# Tuning a minibinder against a Bacteroidota FAD-binding protein

A tyrosine on a target loop stood out at this site, because the starting minibinder gathered both its N-terminus and its C-terminal tail around it. The target was an FAD-binding protein from Bacteroidota, possibly just one domain of it, and the binder had 93 residues.

Target sequence: MMDYIVKISSAEWINHDVLKVTTNKPKGYTFIPGQATNLTINKPGLDKKSAPFTFTSTPDKPYLEFIIKIYADHNGFTNELQQVKPGDELKIGDP

Starting binder: GLLKLGEKESISKENVSVSGVRISEDIVRLSVSDKNGKVLKSKDLNVKNPEKDFDEFMDAVKKGEGLSSLTKKEIDEVIALLKSLFQILFFDN

Computed backbone of the complex, before any changes:
């Protein structure tokens, strides 16, 4: 199991509770449409929760994209995710 | 969480979109649409066992059934968007 560090290039609300997050793609990182990876926020104090999310970018793109519903009323991963900004890092696993 | 009756969740790319609508107490309807909003394919998921219905829908999408107007790249996008939508509708994170 390898972890990769990726940098958020954009975090945009596509509606009131769904966040689109785009990152760089690690060199040699490949996946099949419909696969998911585990995401962890790579920031002290926010790095204890993780959850799996499906890639919404196609494998040919030079970036990774995730479309994530934020549950602000739960004490879970997505509640913490709403704090991220461009330049912040995520830790991702293998597909 | 589950959609309330009449609620809709939707995610889109440039040329395709997917949506889910709670149409009854027991049913969420998933739809795949083109860029003009024309529904190309839909499937009713029983909320008590949505995984079986979703897997059937995904298998049909992967085969391109009813999706002859879409390119292979657009079908790949639909696959990805549907998986993401299913997670959004049926799983808390």

All structures and binding changes here were a computational model's predictions, not laboratory observations.

The binder's second helix lay across the target strands bearing P52 to T54 and E65 to K69, and its tail reached the tyrosine, Y71. Each mutant was compared with the parent, meaning the best design up to that point. Substitutions always refer to the binder.

## Q87Y

Q87, on the second helix, hydrogen-bonded to the backbone of target P52 and rested against F53. Tyrosine was predicted to impair binding severely. The mutant had no reliable pose, so its contacts could not be read, but a rigid ring plausibly failed to fit where the slender amide had reached the strand.

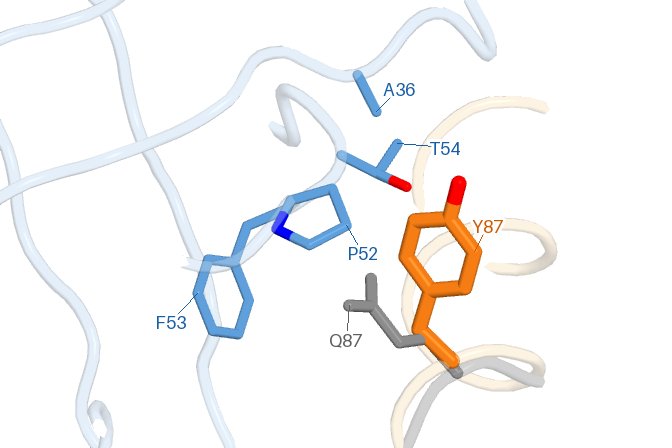
Q87Y near target A36, P52, F53 and T54, with the old side chain gray, the new one orange and target residues blue. Dashes in these pictures mark polar contacts in a single prediction; some don't hold up in repeat predictions, and the text doesn't count them.

## E77I

E77, earlier in that helix, only grazed target T58. Predicted affinity fell with isoleucine. It grazed T58 too, while binder K13 lost its hydrogen bond to the target T56 backbone and binder N93 gained one to T78. A β-branched residue may have suited the helix less well, though the local contacts offered no explanation.

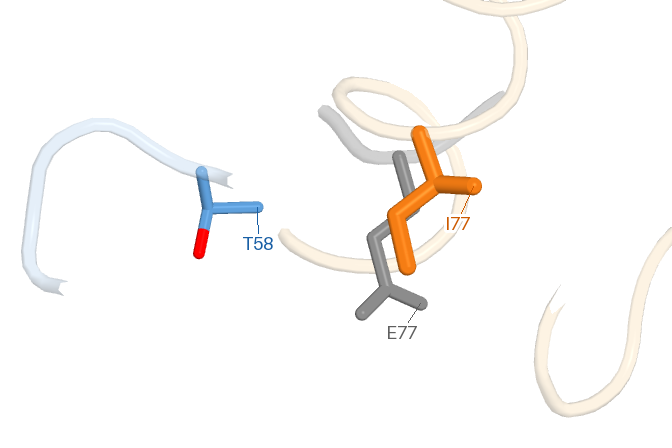
E77I beside target T58.

## I79W

I79, also helical, leaned on P33 in a target loop. With tryptophan, predicted affinity was much lower. The indole touched both P33 and G34, so broader contact did not help. Its bulk may have kept the helix from settling against the loop.

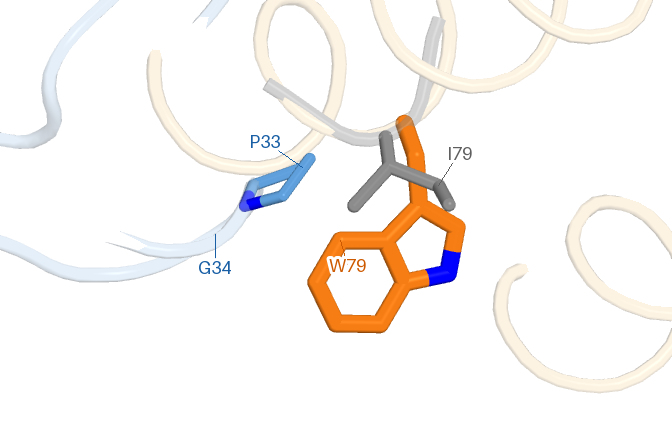
I79W with target P33 and G34.

## Q87M

Methionine replaced the glutamine that bonded to the target P52 backbone and lay against F53. This was predicted to diminish binding. M87 merely brushed T54, although binder N93 added a backbone hydrogen bond to target T78. Methionine is close to glutamine in size but has no amide, which suggested that the polar group mattered.

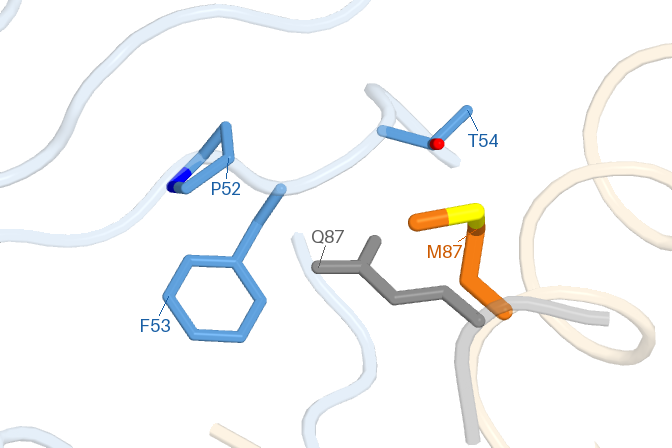
Q87M alongside target P52, F53 and T54.

## S10V

S10, on the binder's first strand, had no persistent contact with the target. Valine was predicted to improve binding, and the mutant became the parent. V10 made no lasting contact either, so any benefit was presumably indirect. Valine favors β-strands and may have steadied this one, which also carried the target-facing E9 and K13.

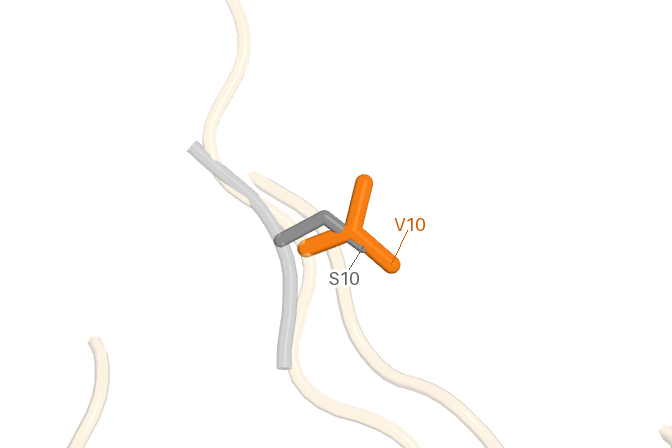
S10V, with no target residue near enough to be drawn.

## S84A

S84, on the second helix, hydrogen-bonded to the backbone of target I67. Predicted affinity rose sharply with alanine, making S10V+S84A the parent. A84 sat lightly against T54, T56 and I67. The serine's bond had probably not repaid the cost of stripping water from a hydroxyl in a tight space, and alanine also favors helices more strongly.

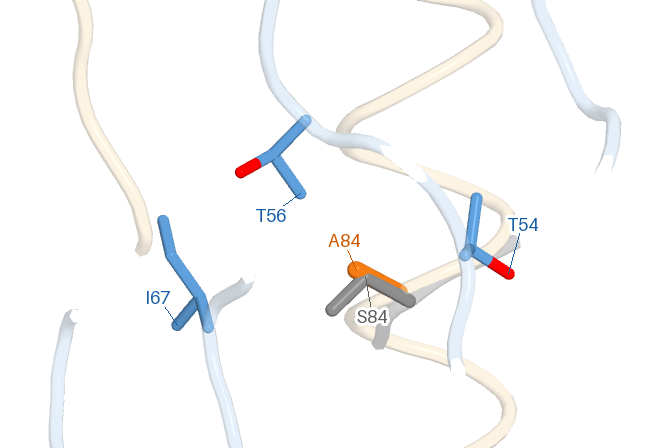
S84A among target T54, T56 and I67.

## Q87M again

In the new parent, Q87 still bonded to the target P52 backbone and contacted F53. The methionine mutant was inferior by the score. M87 again just skimmed T54, and a salt bridge the parent had made between binder K73 and target D60 disappeared. The same result in two backgrounds strengthened the case for the amide.

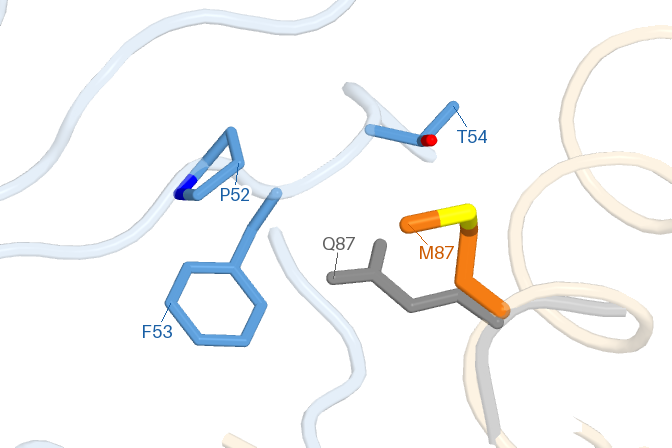
Q87M in the later parent, with target P52, F53 and T54.

## Q87R

Arginine was next to replace Q87, with its hydrogen bond to target P52 and contact with F53. It was predicted to impair binding badly, even though R87 kept that bond and pressed against both residues. Elsewhere, binder E9 lost its bond to target N15 and binder D92 left Y71, while binder N93 gained a backbone bond to T78. A hydrogen-bond donor was apparently not enough, and the extra length or charge may have displaced the binder.

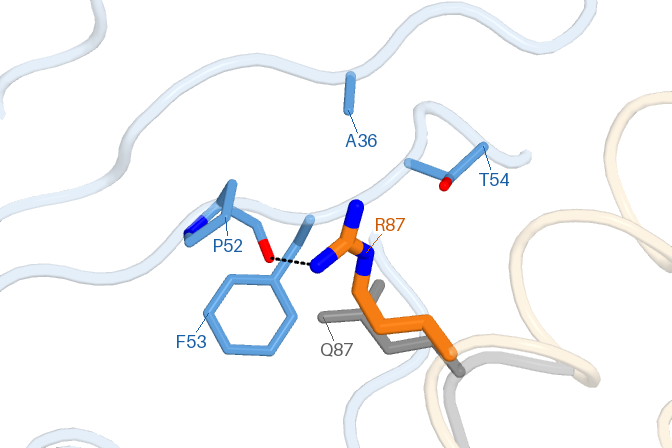
Q87R near target A36, P52, F53 and T54.

## N93F

The C-terminal N93 lay against target A51 and F53 and made backbone-to-backbone hydrogen bonds with target F77 and T78. Phenylalanine was predicted to boost binding, so the parent became S10V+S84A+N93F. F93 preserved those interactions and added contact with P52, and its ring likely suited this nonpolar patch better than an amide. Binder Q87 traded its F53 contact for a bond to the target T54 backbone, and binder I11 came away from I67.

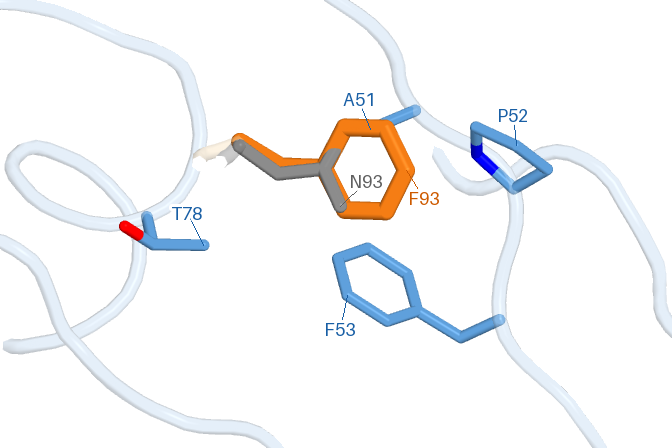
N93F with target A51, P52, F53 and T78.

## I79S

I79 still rested on target P33. Serine left predicted affinity about the same, and the parent stayed. S79 had no stable target contact, but binder K83 gained a bond to the G34 backbone, and binder I11 and E77 met I67 and T58. Taken with the tryptophan result, this suggested that the P33 contact was expendable but room there was limited.

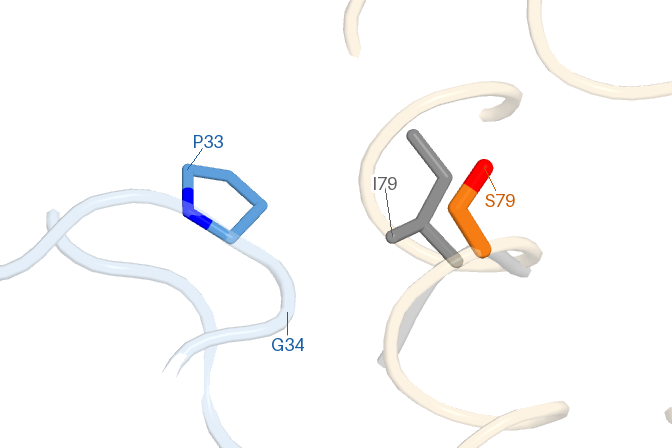
I79S next to target P33 and G34.

## K13R

K13, on the first strand, bonded to the target T56 backbone and formed a salt bridge with E65. Arginine made no appreciable difference to predicted binding and was not kept. R13 reproduced both interactions, so either basic side chain seemed able to serve. Added contacts from binder I11 and I88 to target I67, and from binder A80 to T56, brought no net benefit.

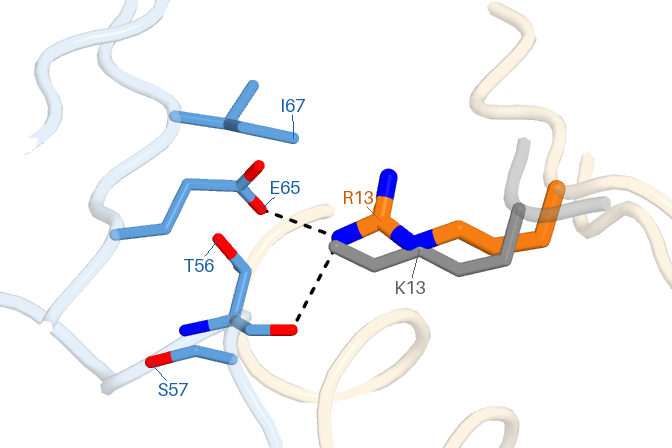
K13R with target T56, S57, E65 and I67.

## K83E

K83, in the second helix, lay along target G34 and T54. The charge reversal was about level with the parent by the score and was not carried forward. E83 touched the same two residues, which suggested that the side chain's carbon stem mattered more than the charge at its tip.

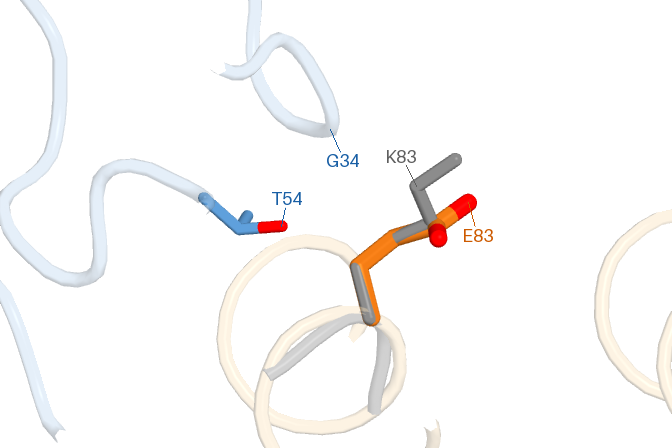
K83E beside target G34 and T54.

## F91G

F91, in the tail, used its backbone to hydrogen-bond to target Y71. Glycine lowered predicted affinity. That bond survived, but binder D92 stopped resting on Y71, and binder Q87 swapped its T54 bond for contact with F53. New contacts from binder I11 and E77 did not compensate. Glycine's flexibility may have loosened the tail.

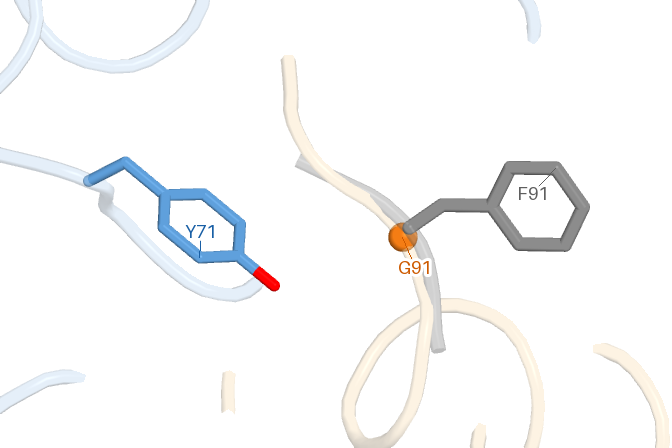
F91G by target Y71.

## A84Y

A84 made only light contact with target T54, T56 and I67. Predicted affinity dropped steeply with tyrosine, and no dependable pose emerged. Given the earlier gain from shrinking serine to alanine, those light contacts probably reflected a close approach of helix to sheet, with no room for a ring.

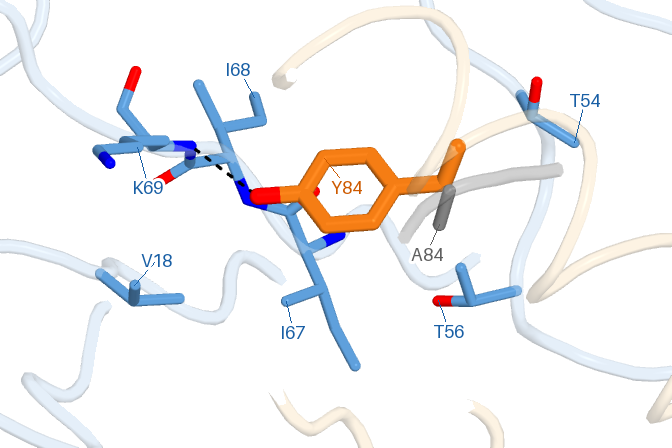
A84Y with target V18, T54, T56, I67, I68 and K69.

## I88Q

I88, late in the second helix, nestled against target V18 and K69. Glutamine was predicted to diminish binding. Q88 kept K69, bonded to the I67 backbone and used its own backbone to bond to Y71, but it lost V18. Binder E9 exchanged its bond to target N15 for a salt bridge with K69, and binder Q87 lost its T54 bond. The new polar interactions seemingly could not replace hydrophobic packing.

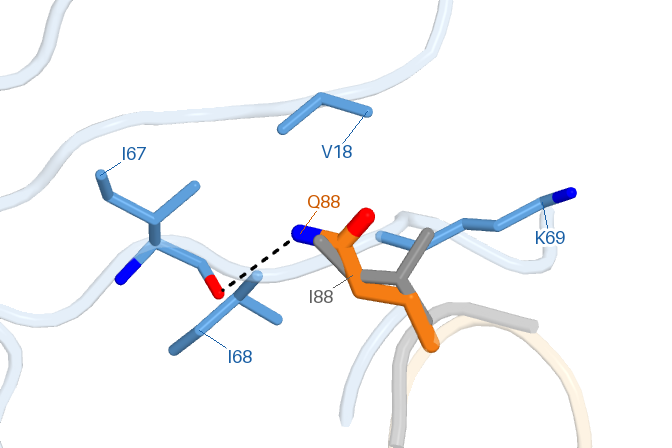
I88Q among target V18, I67, I68 and K69.

## D92Y

D92, in the tail, sat against target Y71 and hydrogen-bonded to H74. The tyrosine mutant was inferior by the score. Y92 still touched Y71 but made no bond to H74, and binder Q87 again gave up T54 for F53. A short carboxylate was likely the better partner for the histidine.

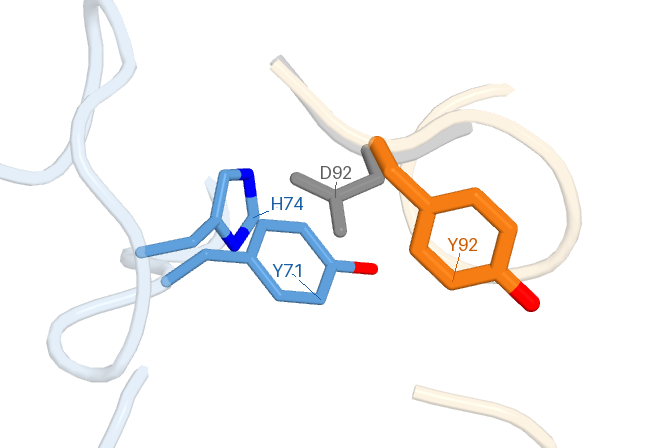
D92Y with target Y71 and H74.

## K73M

K73, early in the second helix, placed its positive charge near that of target K61. Predicted affinity was essentially unchanged with methionine, so the lysine stayed. M73 only brushed K61. The repulsion had probably been weak, since flexible lysines at the rim of an interface can move apart.

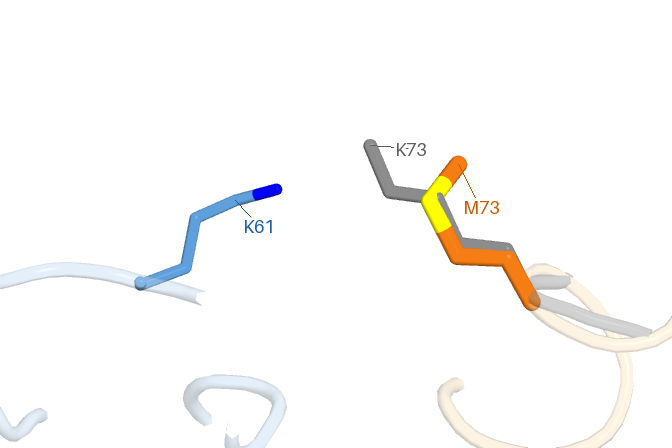
K73M near target K61.

## F91P

F91 offered its backbone hydrogen bond to target Y71. Proline was predicted to impair binding heavily. P91 touched Y71 without that bond, binder D92 lost both Y71 and H74, and binder Q87 lost its T54 bond. Proline restricts the backbone and has no amide hydrogen, so it likely upset the tail's shape more than glycine had.

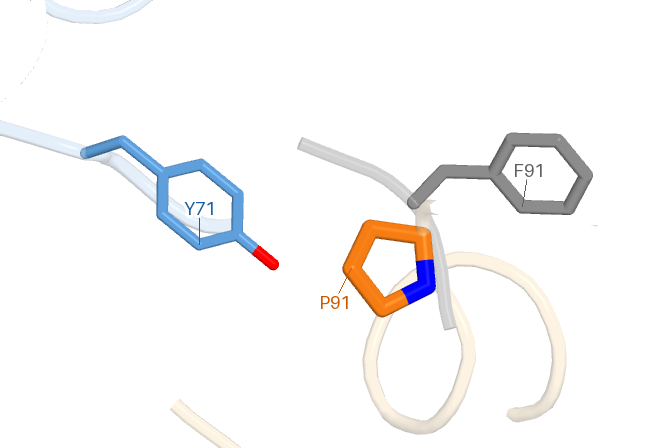
F91P beside target Y71.

## A80D

A80, one helical turn before A84, lightly touched target G34, T54, F55 and T56. Predicted affinity was far lower with aspartate, and the model could not place the mutant with confidence. A larger, charged side chain was probably forced into a cramped spot with no countercharge.

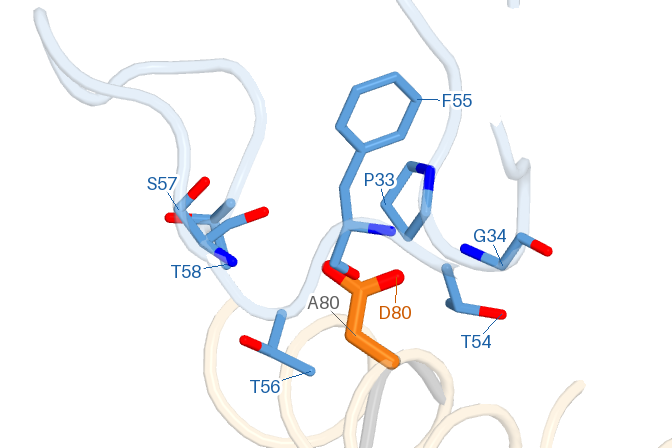
A80D laid onto the parent's pose, with target P33, G34, T54, F55, T56, S57 and T58.

## The final design

The best design was S10V+S84A+N93F. Its predicted affinity was far higher than the starting binder's, and its interface was modelled with confidence.

Final sequence: GLLKLGEKEVISKENVSVSGVRISEDIVRLSVSDKNGKVLKSKDLNVKNPEKDFDEFMDAVKKGEGLSSLTKKEIDEVIALLKALFQILFFDF

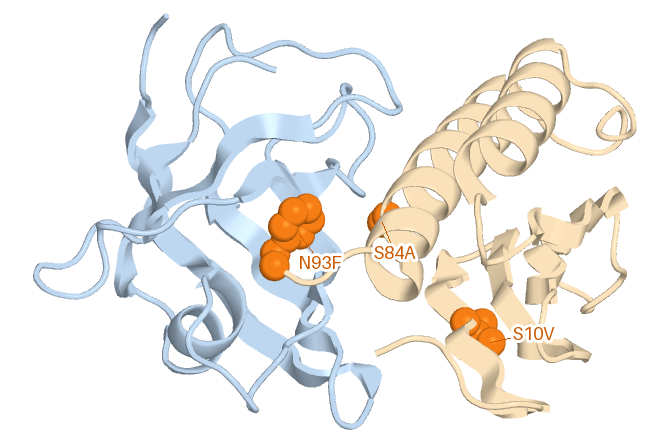
The whole final complex, with the target pale blue, the binder pale orange and the side chains that differ from the start as orange spheres.

## What this target wanted from a binder

The predictions favored a helix lying close against the target around T54, T56 and I67, with small nonpolar side chains at binder positions 80 and 84. One turn further on, they favored glutamine at 87 to bond to the target P52 and T54 backbone, and hydrophobic isoleucine at 88 to cover V18 and K69.

In the tail, the model preferred phenylalanine at 91 over glycine or proline, aspartate at 92 for target H74, and an aromatic ring at 93 for the patch from A51 to F53. On the first strand, it favored valine at 10 and accepted either lysine or arginine at 13, opposite target E65.

Binder positions 73 and 83 tolerated changes of charge, and 79 tolerated a smaller residue. The predictions weighed most heavily against bulky rings at 79, 84 and 87, aspartate at 80, arginine at 87 and proline at 91, and less heavily against isoleucine at 77. Overall, they favored a close fit and a well-held tail over simply adding contacts or hydrogen bonds.